# Fitting a minibinder to a bacterial CHRD domain-containing protein

The surface covered by this binder spans several strands of a bacterial CHRD domain-containing protein, a neighbouring loop containing serine and aspartate, and a leucine-rich N-terminal helix. The binder was a helical miniprotein of 79 residues.

Target sequence: MRNLLLAAALLAALPALADSNRIRTRLSGAEEVPAVATRASGTFAAQLSSDRLSIEYELSFSGLQAPVTQAHIHVAQRDVNGGIVIWLCGSSSLPGPVGTPPCPQEGTVNGLITSANVLAVGAQQVGAGGLSAVLDAMRSGLAYVNVHTTASPGGEIRGQIGEGAFAPGT

Starting binder: MAEEAFERYLDARPLLKEFVEEKLSQKTVDFWISLIDKALAAAGEDDLSEEEKDELVDEIFKENFPFSARRFEKQAKEQ

Folding the sequences together gives this model.
């Protein structure tokens, strides 16, 4: 009885937080543009906060064939390369904006994305701080995660964020 | 009361308190408190124990920041 009351109270406060506020995508060389012959793999998991102002993420990867230099979220449709809108991790040679976590060669990096983390991509009309535009791109299937190495500076593993990501609840 | 429940929850969790103070905007903190307020109203605040209020705040946190929740719980156990 009491556990049911507490559960109902939480549901009243947190409508539509299920699958639409959480995403997971896999990264592989086959998804790169052009494709990269690598056995490396990764997973990107993220949770949008209920107020839609923060994205908490976990990026994990292993088997990269050269030193990892950076990882980002980019805006583009599948099979097209697009601009960097958010840094997920960086290296000493390519550190990214202040506060960007360091990339491991293998393992997991955690971070938090807010509007302050959104970079301008003028050619694609993404303004600095435009988190809502990035969320719209993710929902439309127009964003991807990319991990770069010294051997593959354009990216060694890539994964598209699936259409419907972070859609507002109903 | 929601603010008191939130503050008590954070005071017991220093790593989480640091995360909230350093990484989250006041807008996000205010929204979080508003969610707690709604949940307390729905349950009947006088019908919940202090432990049940802590559980409510904990569940709202985990729904918003599940990776940090897991990480901070792990760090606390490794002392």
């Amino acid at each position: 009885m009491r556990n049911l009351l507490l559960a109902a109270a939480l549901l009243a406060a947190l409508p539509a937080l299920a699958d639409s506020n959480r995403i997971r995508t896999r990264l592989s060389g086959a998804e790169e543009v052009p494709a990269v012959a690598t056995r490396a793999s990764g997973t990107f998991a993220a949770q949008l906060s209920s107020d839609r102002l923060s994205i908490e993420y976990e990026l994990s990867f292993s088997g990269l064939q050269a030193p990892v230099t950076q990882a980002h979220i980019h805006v583009a449709q599948r099979d097209v390369n697009g601009g960097i809108v958010i840094w997920l991790c960086g290296s000493s040679s390519l550190p990214g904006p202040v506060g960007t976590p360091p990339c491991p060669q293998e393992g997991t990096v955690n971070g938090l994305i807010t509007s302050a983390n959104v970079l301008a991509v003028g050619a694609q009309q993404v303004g600095a701080g435009g988190l809502s535009a990035v969320l719209d791109a993710m929902r439309s299937g127009l964003a991807y995660v990319n991990v770069h190495t010294t051997a593959s500076p354009g990216g060694e593993i890539r994964g598209q964020i699936g259409e419907g990501a972070f859609a507002p609840g109903t | 009361m929601a603010e008191e429940a939130f503050e008590r929850y954070l005071d017991a969790r220093p790593l989480l308190k640091e995360f909230v103070e350093e990484k989250l905007s006041q807008k996000t903190v205010d929204f979080w408190i508003s969610l707690i307020d709604k949940a307390l109203a729905a349950a009947g605040e006088d019908d919940l124990s202090e432990e049940e209020k802590d559980e409510l705040v904990d569940e709202i946190f985990k729904e918003n920041f599940p990776f940090s929740a897991r990480r901070f719980e792990k760090q606390a156990k490794e002392q």

Each mutant carried substitutions in the binder and was compared with the baseline, the best design up to that point. All structures and binding changes here came from a prediction model, and none was measured.

## Mutant 1: position 67

Proline in place of Phe67 greatly reduced predicted binding. In helix 5, the phenylalanine had rested on target Ala45, Ala46 and Glu56 through Glu58, with a backbone hydrogen bond to Glu56. Proline lacks both the broad ring and a backbone NH, which may explain why the model found no reliable placement.

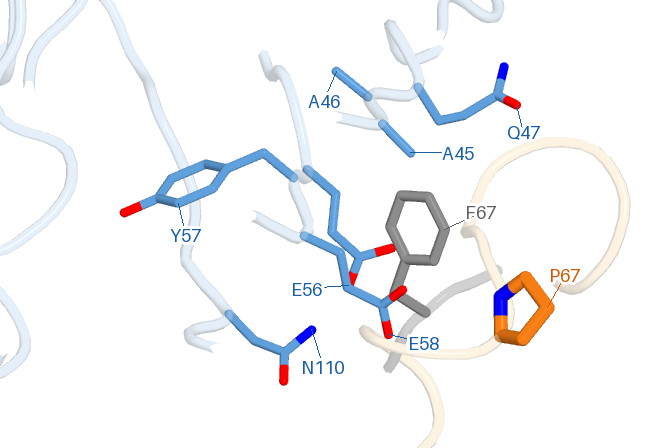
Proline at 67, overlaid on the earlier pose near target Ala45 and Glu56–Glu58, with the old side chain gray, the new orange and target residues blue. Throughout, dashed lines are the polar contacts of just the one model drawn; some don't hold up in repeat predictions, and the text doesn't count them.

## Mutant 2: positions 55 and 68

With aspartate in place of Glu55 and arginine in place of Ser68, predicted affinity was much lower. Glu55 had touched target Leu6, while Ser68 hydrogen-bonded to target Glu56 through backbone and side chain. The mutant's pose was uncertain. Arginine may be too long to replace that compact grip, though either substitution could be responsible.

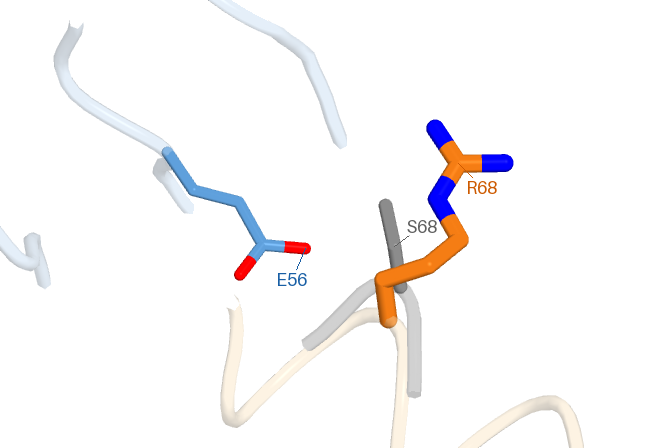
Arginine in place of Ser68, beside target Glu56.

## Mutant 3: position 31

Histidine in place of Phe31 left predicted binding essentially unchanged. This helix 3 ring still lay against target Ser50 and Asp51, and it added a hydrogen bond to Ser50 without evident benefit. The baseline kept phenylalanine.

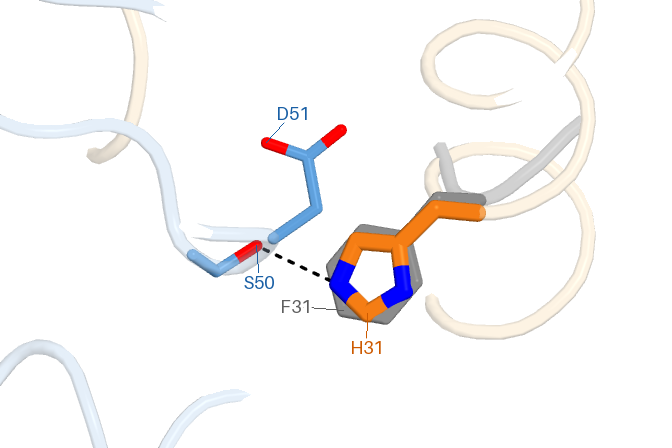
Histidine in place of Phe31, near target Ser50 and Asp51.

## Mutant 4: position 65

Lysine in place of Phe65 sharply reduced predicted binding. From the loop before helix 5, phenylalanine had covered target Ser54, Glu56 and Leu112. Lysine gave no dependable pose, suggesting that broad nonpolar contact mattered more here than a positive charge near Glu56.

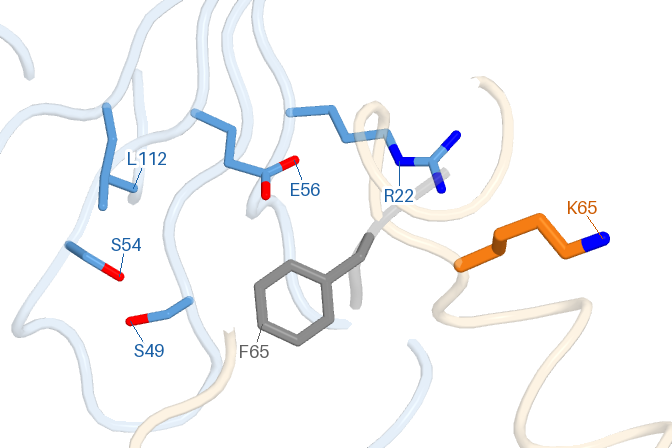
Lysine in place of Phe65, near target Ser54, Glu56 and Leu112.

## Mutant 5: positions 28 and 70

Predicted affinity was lower with valine in place of Thr28 and lysine in place of Arg70. Thr28 had hydrogen-bonded to target Asp51, and Arg70 had formed a salt bridge with target Glu58. Valine has no hydroxyl, whereas lysine keeps the charge, but the uncertain pose left their effects unresolved.

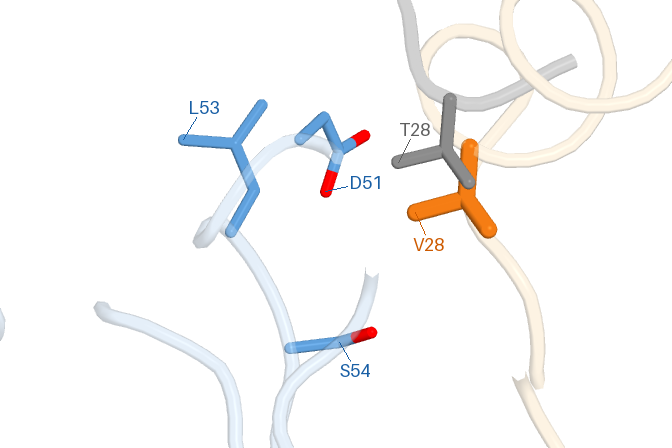
Valine in place of Thr28, near target Asp51, Leu53 and Ser54.

## Mutant 6: positions 64 and 66

Arginine in place of Asn64, together with tyrosine in place of Pro66, greatly reduced predicted binding. Asn64, ending helix 4, had touched target Ser49 and hydrogen-bonded to Ser50's backbone and side chain. Pro66 had leaned on target Gln47. Either larger replacement might have crowded this turn, and no convincing complex emerged.

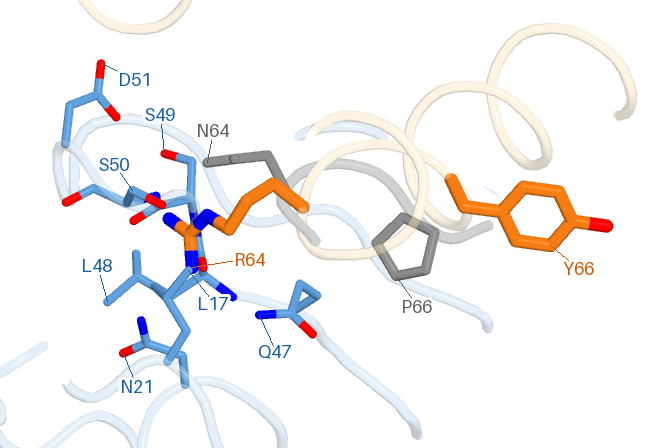
Arginine at 64 and tyrosine at 66, overlaid on the earlier pose near target Gln47–Asp51.

## Mutant 7: positions 56 and 71

Phenylalanine in place of Leu56 and tyrosine in place of Arg71 gave lower predicted affinity. Leu56, in helix 4, had nestled against target Leu6 and Leu10, while Arg71 only grazed target Asn110. The model was unsure of the new arrangement, and neither ring could be singled out.

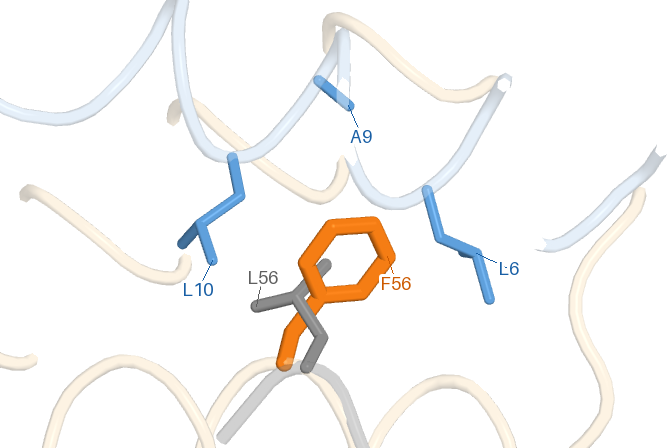
Phenylalanine in place of Leu56, near target Leu6, Ala9 and Leu10.

## Mutant 8: position 31

With tyrosine in place of Phe31, predicted binding was about the same. The ring stayed on target Ser50 and Asp51, although Glu63 lost contact with target Leu14 and Arg70 lost its salt bridge. Position 31 seemed to tolerate different aromatic rings. The baseline stood.

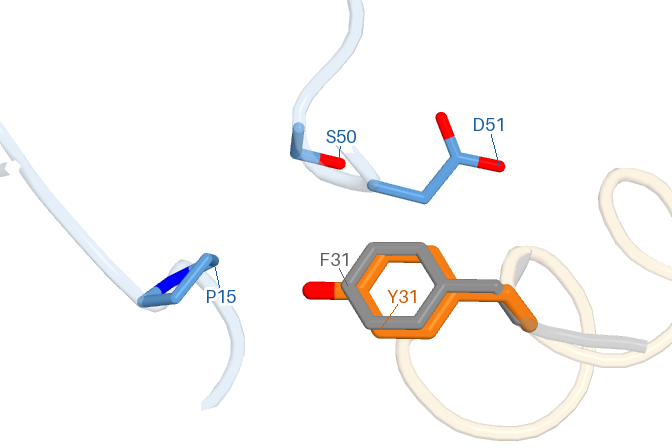
Tyrosine in place of Phe31, near target Pro15, Ser50 and Asp51.

## Mutant 9: positions 64 and 70

Predicted affinity was far lower with aspartate in place of Asn64 and lysine in place of Arg70. No trustworthy pose remained. Aspartate matches asparagine's size but cannot donate a side-chain hydrogen bond to target Ser50, and it brings negative charge near target Asp51. That is a plausible cause, though it was not isolated.

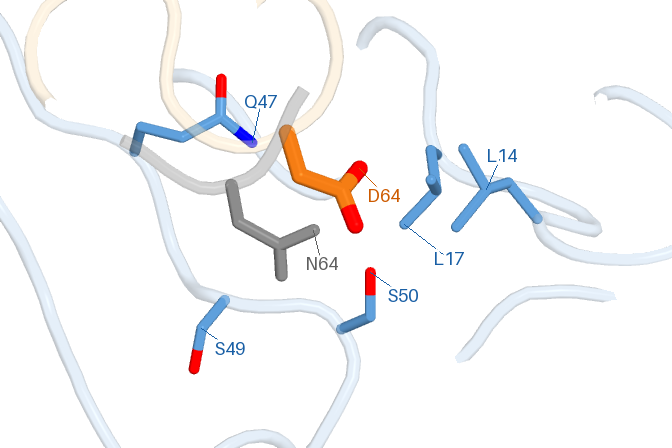
Aspartate at 64, overlaid on the earlier pose near target Gln47, Ser49 and Ser50.

## Mutant 10: positions 31 and 64

Asparagine in place of Phe31 and isoleucine in place of Asn64 reduced predicted binding severely. Both original residues had met target Ser50. Losing the ring, the hydrogen-bonding amide or both could explain why the binder no longer docked convincingly.

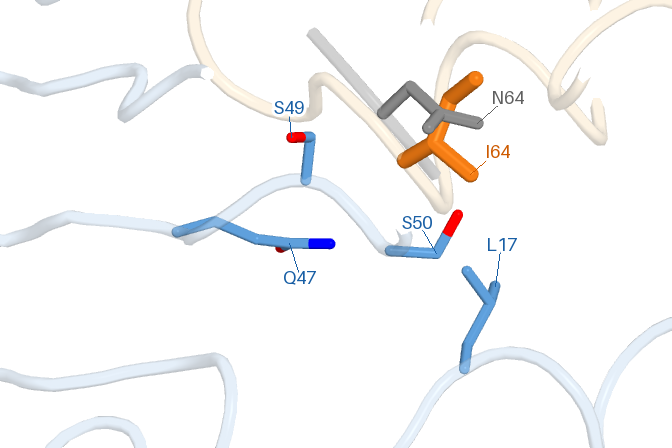
Isoleucine in place of Asn64, near target Gln47, Ser49 and Ser50.

## Mutant 11: positions 43 and 56

With proline in place of Ala43 and valine in place of Leu56, predicted binding was reduced. Position 43 lost its hold on target Leu5, and the shorter valine scarcely reached target Leu6 and Leu10. Ile60 and Glu63 also left target Leu14. Looser packing along the target's helix probably contributed, and proline may have distorted helix 3.

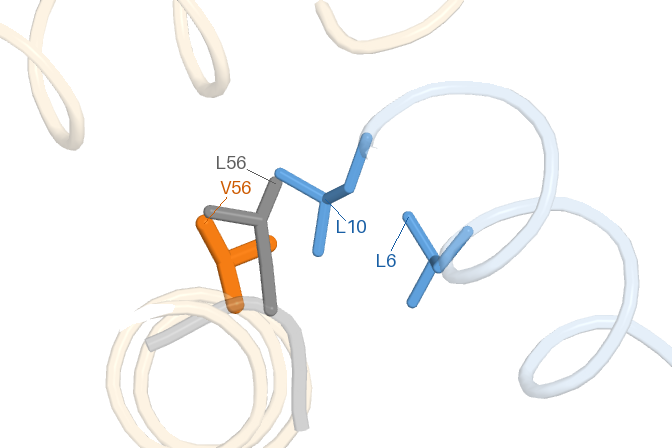
Valine in place of Leu56, near target Leu6 and Leu10.

## Mutant 12: position 32

Phenylalanine in place of Trp32 improved predicted binding. Neither ring made lasting contact with the target, but Phe65 gained a contact with target Ser49. The smaller side chain may have acted indirectly, by letting helix 3 settle differently. This became the baseline.

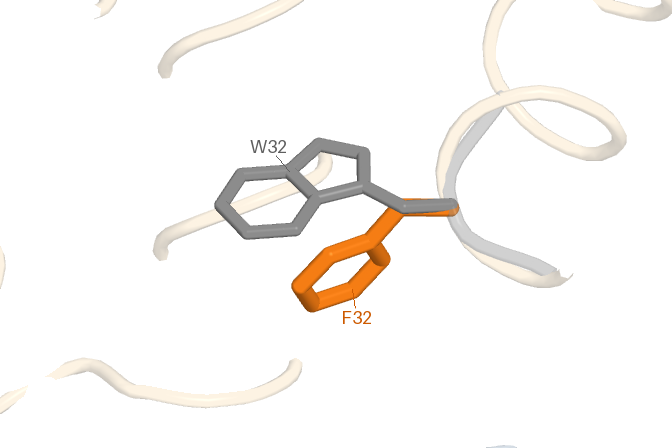
Phenylalanine in place of Trp32, with no target residue close enough to draw.

## Mutant 13: positions 64 and 70

On the new baseline, aspartate in place of Asn64 and lysine in place of Arg70 again gave much lower predicted affinity. The pose was unreliable. Arg70 had only brushed target Glu58 in this baseline, so suspicion fell mainly on Asn64 and its bonds to target Ser50.

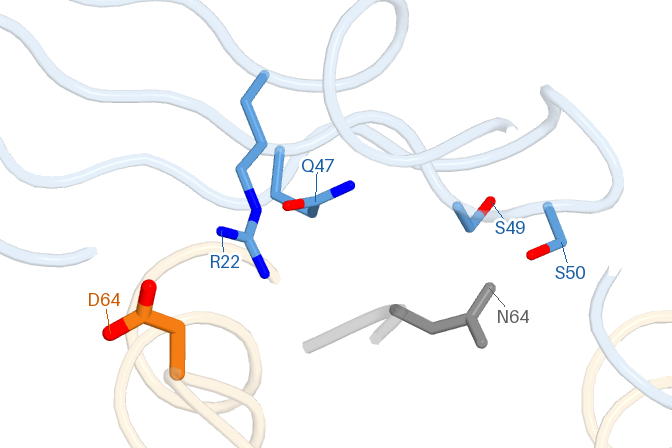
Aspartate at 64, overlaid on the earlier pose near target Arg22, Gln47, Ser49 and Ser50.

## Mutant 14: position 31

Glutamate in place of Phe31 greatly reduced predicted binding. The model could not settle on a pose. Unlike histidine and tyrosine, glutamate offers no ring to lay against target Ser50 and Asp51, and its charge would probably repel the aspartate.

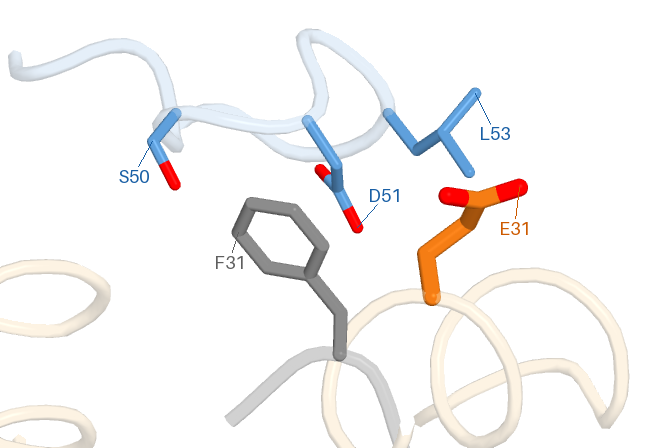
Glutamate in place of Phe31, near target Ser50, Asp51 and Leu53.

## Mutant 15: positions 21 and 31

Predicted affinity was higher with lysine in place of Glu21 and histidine in place of Phe31. Histidine again kept the ring's contacts and hydrogen-bonded to target Ser50. Position 21, in helix 2, had no persistent target contact before or after. Histidine alone had been neutral on an earlier baseline, so the contacts left the gain unexplained. Both substitutions were carried forward.

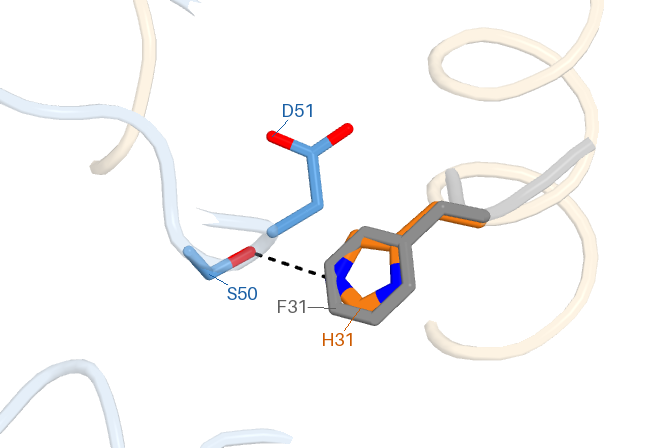
Histidine in place of Phe31, beside target Ser50 and Asp51.

## Mutant 16: position 64

Tyrosine in place of Asn64 left predicted binding sharply reduced. The amide's hydrogen bonds to target Ser50 gave way to an uncertain pose. This lone substitution supported what the paired ones had suggested: the site seems to need asparagine's particular size and bonding pattern.

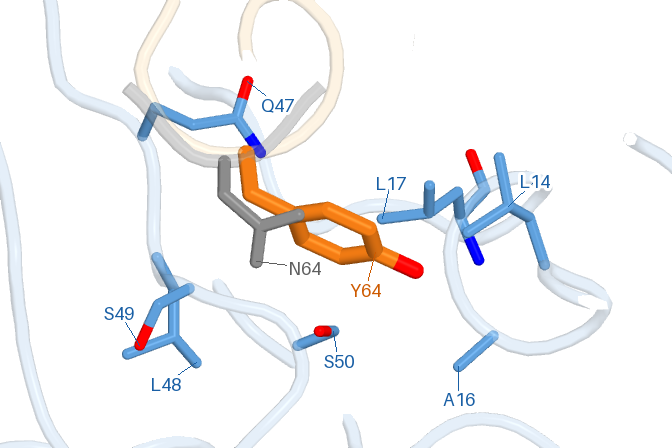
Tyrosine at 64, overlaid on the earlier pose near target Gln47–Ser50.

## Mutant 17: positions 70 and 75

Lysine in place of Arg70 and tryptophan in place of Gln75 greatly improved predicted binding. Lysine preserved the salt bridge to target Glu58, and position 75 remained without a steady target contact.

The binder shifted, however. Lys27 left target Leu53 to lie against Leu112 and Thr114, hydrogen-bonding to Leu112's backbone. Phe19 lost contact with target Leu112, and Thr28 lost its bond to target Asp51. The new seating may explain the gain, but neither substitution was tested alone. Both joined the baseline.

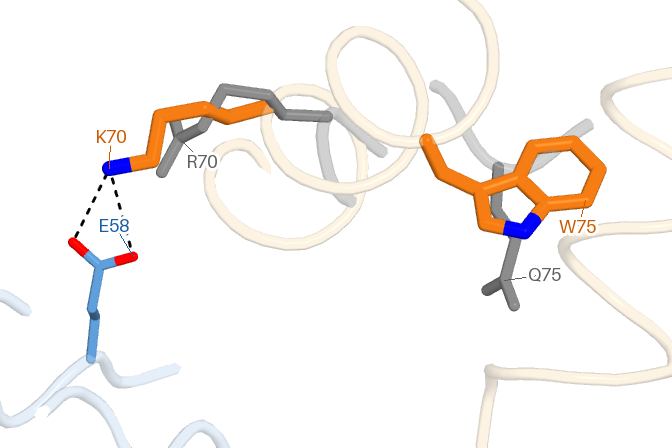
Lysine in place of Arg70 and tryptophan in place of Gln75, with target Glu58.

## Mutant 18: positions 65 and 70

With methionine in place of Phe65 and arginine in place of Lys70, predicted affinity was much lower. Arginine still paired with target Glu58, while methionine touched target Glu56 but missed Leu112. His31 and Leu35 picked up contacts with target Leu112 and Ser49, respectively, but His31 lost a hydrogen bond to target Asp51 and Asn64 left Ser49. Losing the ring is a plausible cause, though arginine may have contributed.

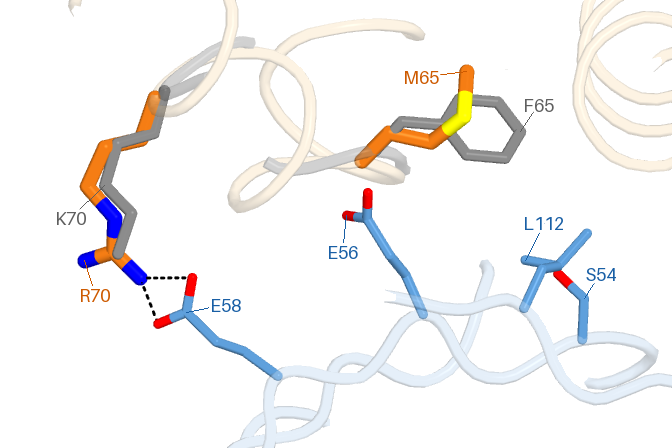
Methionine in place of Phe65 and arginine in place of Lys70, near target Ser54, Glu56, Glu58 and Leu112.

## What this target wants from a binder

Mutant 17 was the best design overall. It carried Lys21, His31, Phe32, Lys70 and Trp75, with a confidently modelled interface and much higher predicted affinity than the start.

Final binder: MAEEAFERYLDARPLLKEFVKEKLSQKTVDHFISLIDKALAAAGEDDLSEEEKDELVDEIFKENFPFSAKRFEKWAKEQ

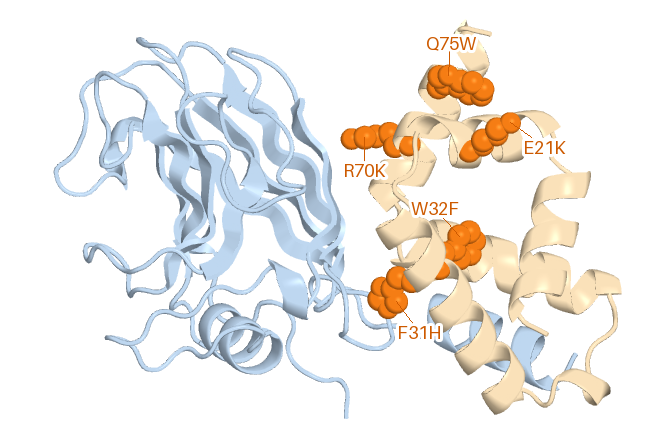
The final complex, with the target pale blue, the binder pale orange and side chains that differ from the start as orange spheres.

The predictions favor keeping binder residues 64 to 68 intact. Asn64 supplies a small amide for target Ser50, Phe65 covers target Glu56 and Leu112, and Pro66 meets target Arg22 and Gln47. Phe67 lies across the strands, and Ser68 hydrogen-bonds to target Glu56. The evidence is most direct for positions 64, 65 and 67, where single substitutions were costly.

Around this core, the predictions favor an aromatic ring at 31, where the final histidine bonded to target Asp51 and Ser54, and phenylalanine over tryptophan at 32. The best model also placed Lys70 against target Glu58, Lys38 against Asp51, Lys27 beside Leu112 and Asn117, and Leu56 on Leu4 of the target's helix.

The predictions argue against negative charge near target Asp51, proline at 67, replacing Asn64 and giving up the ring at 65. Positions away from the target deserve attention too, since every improved mutant included a substitution at one.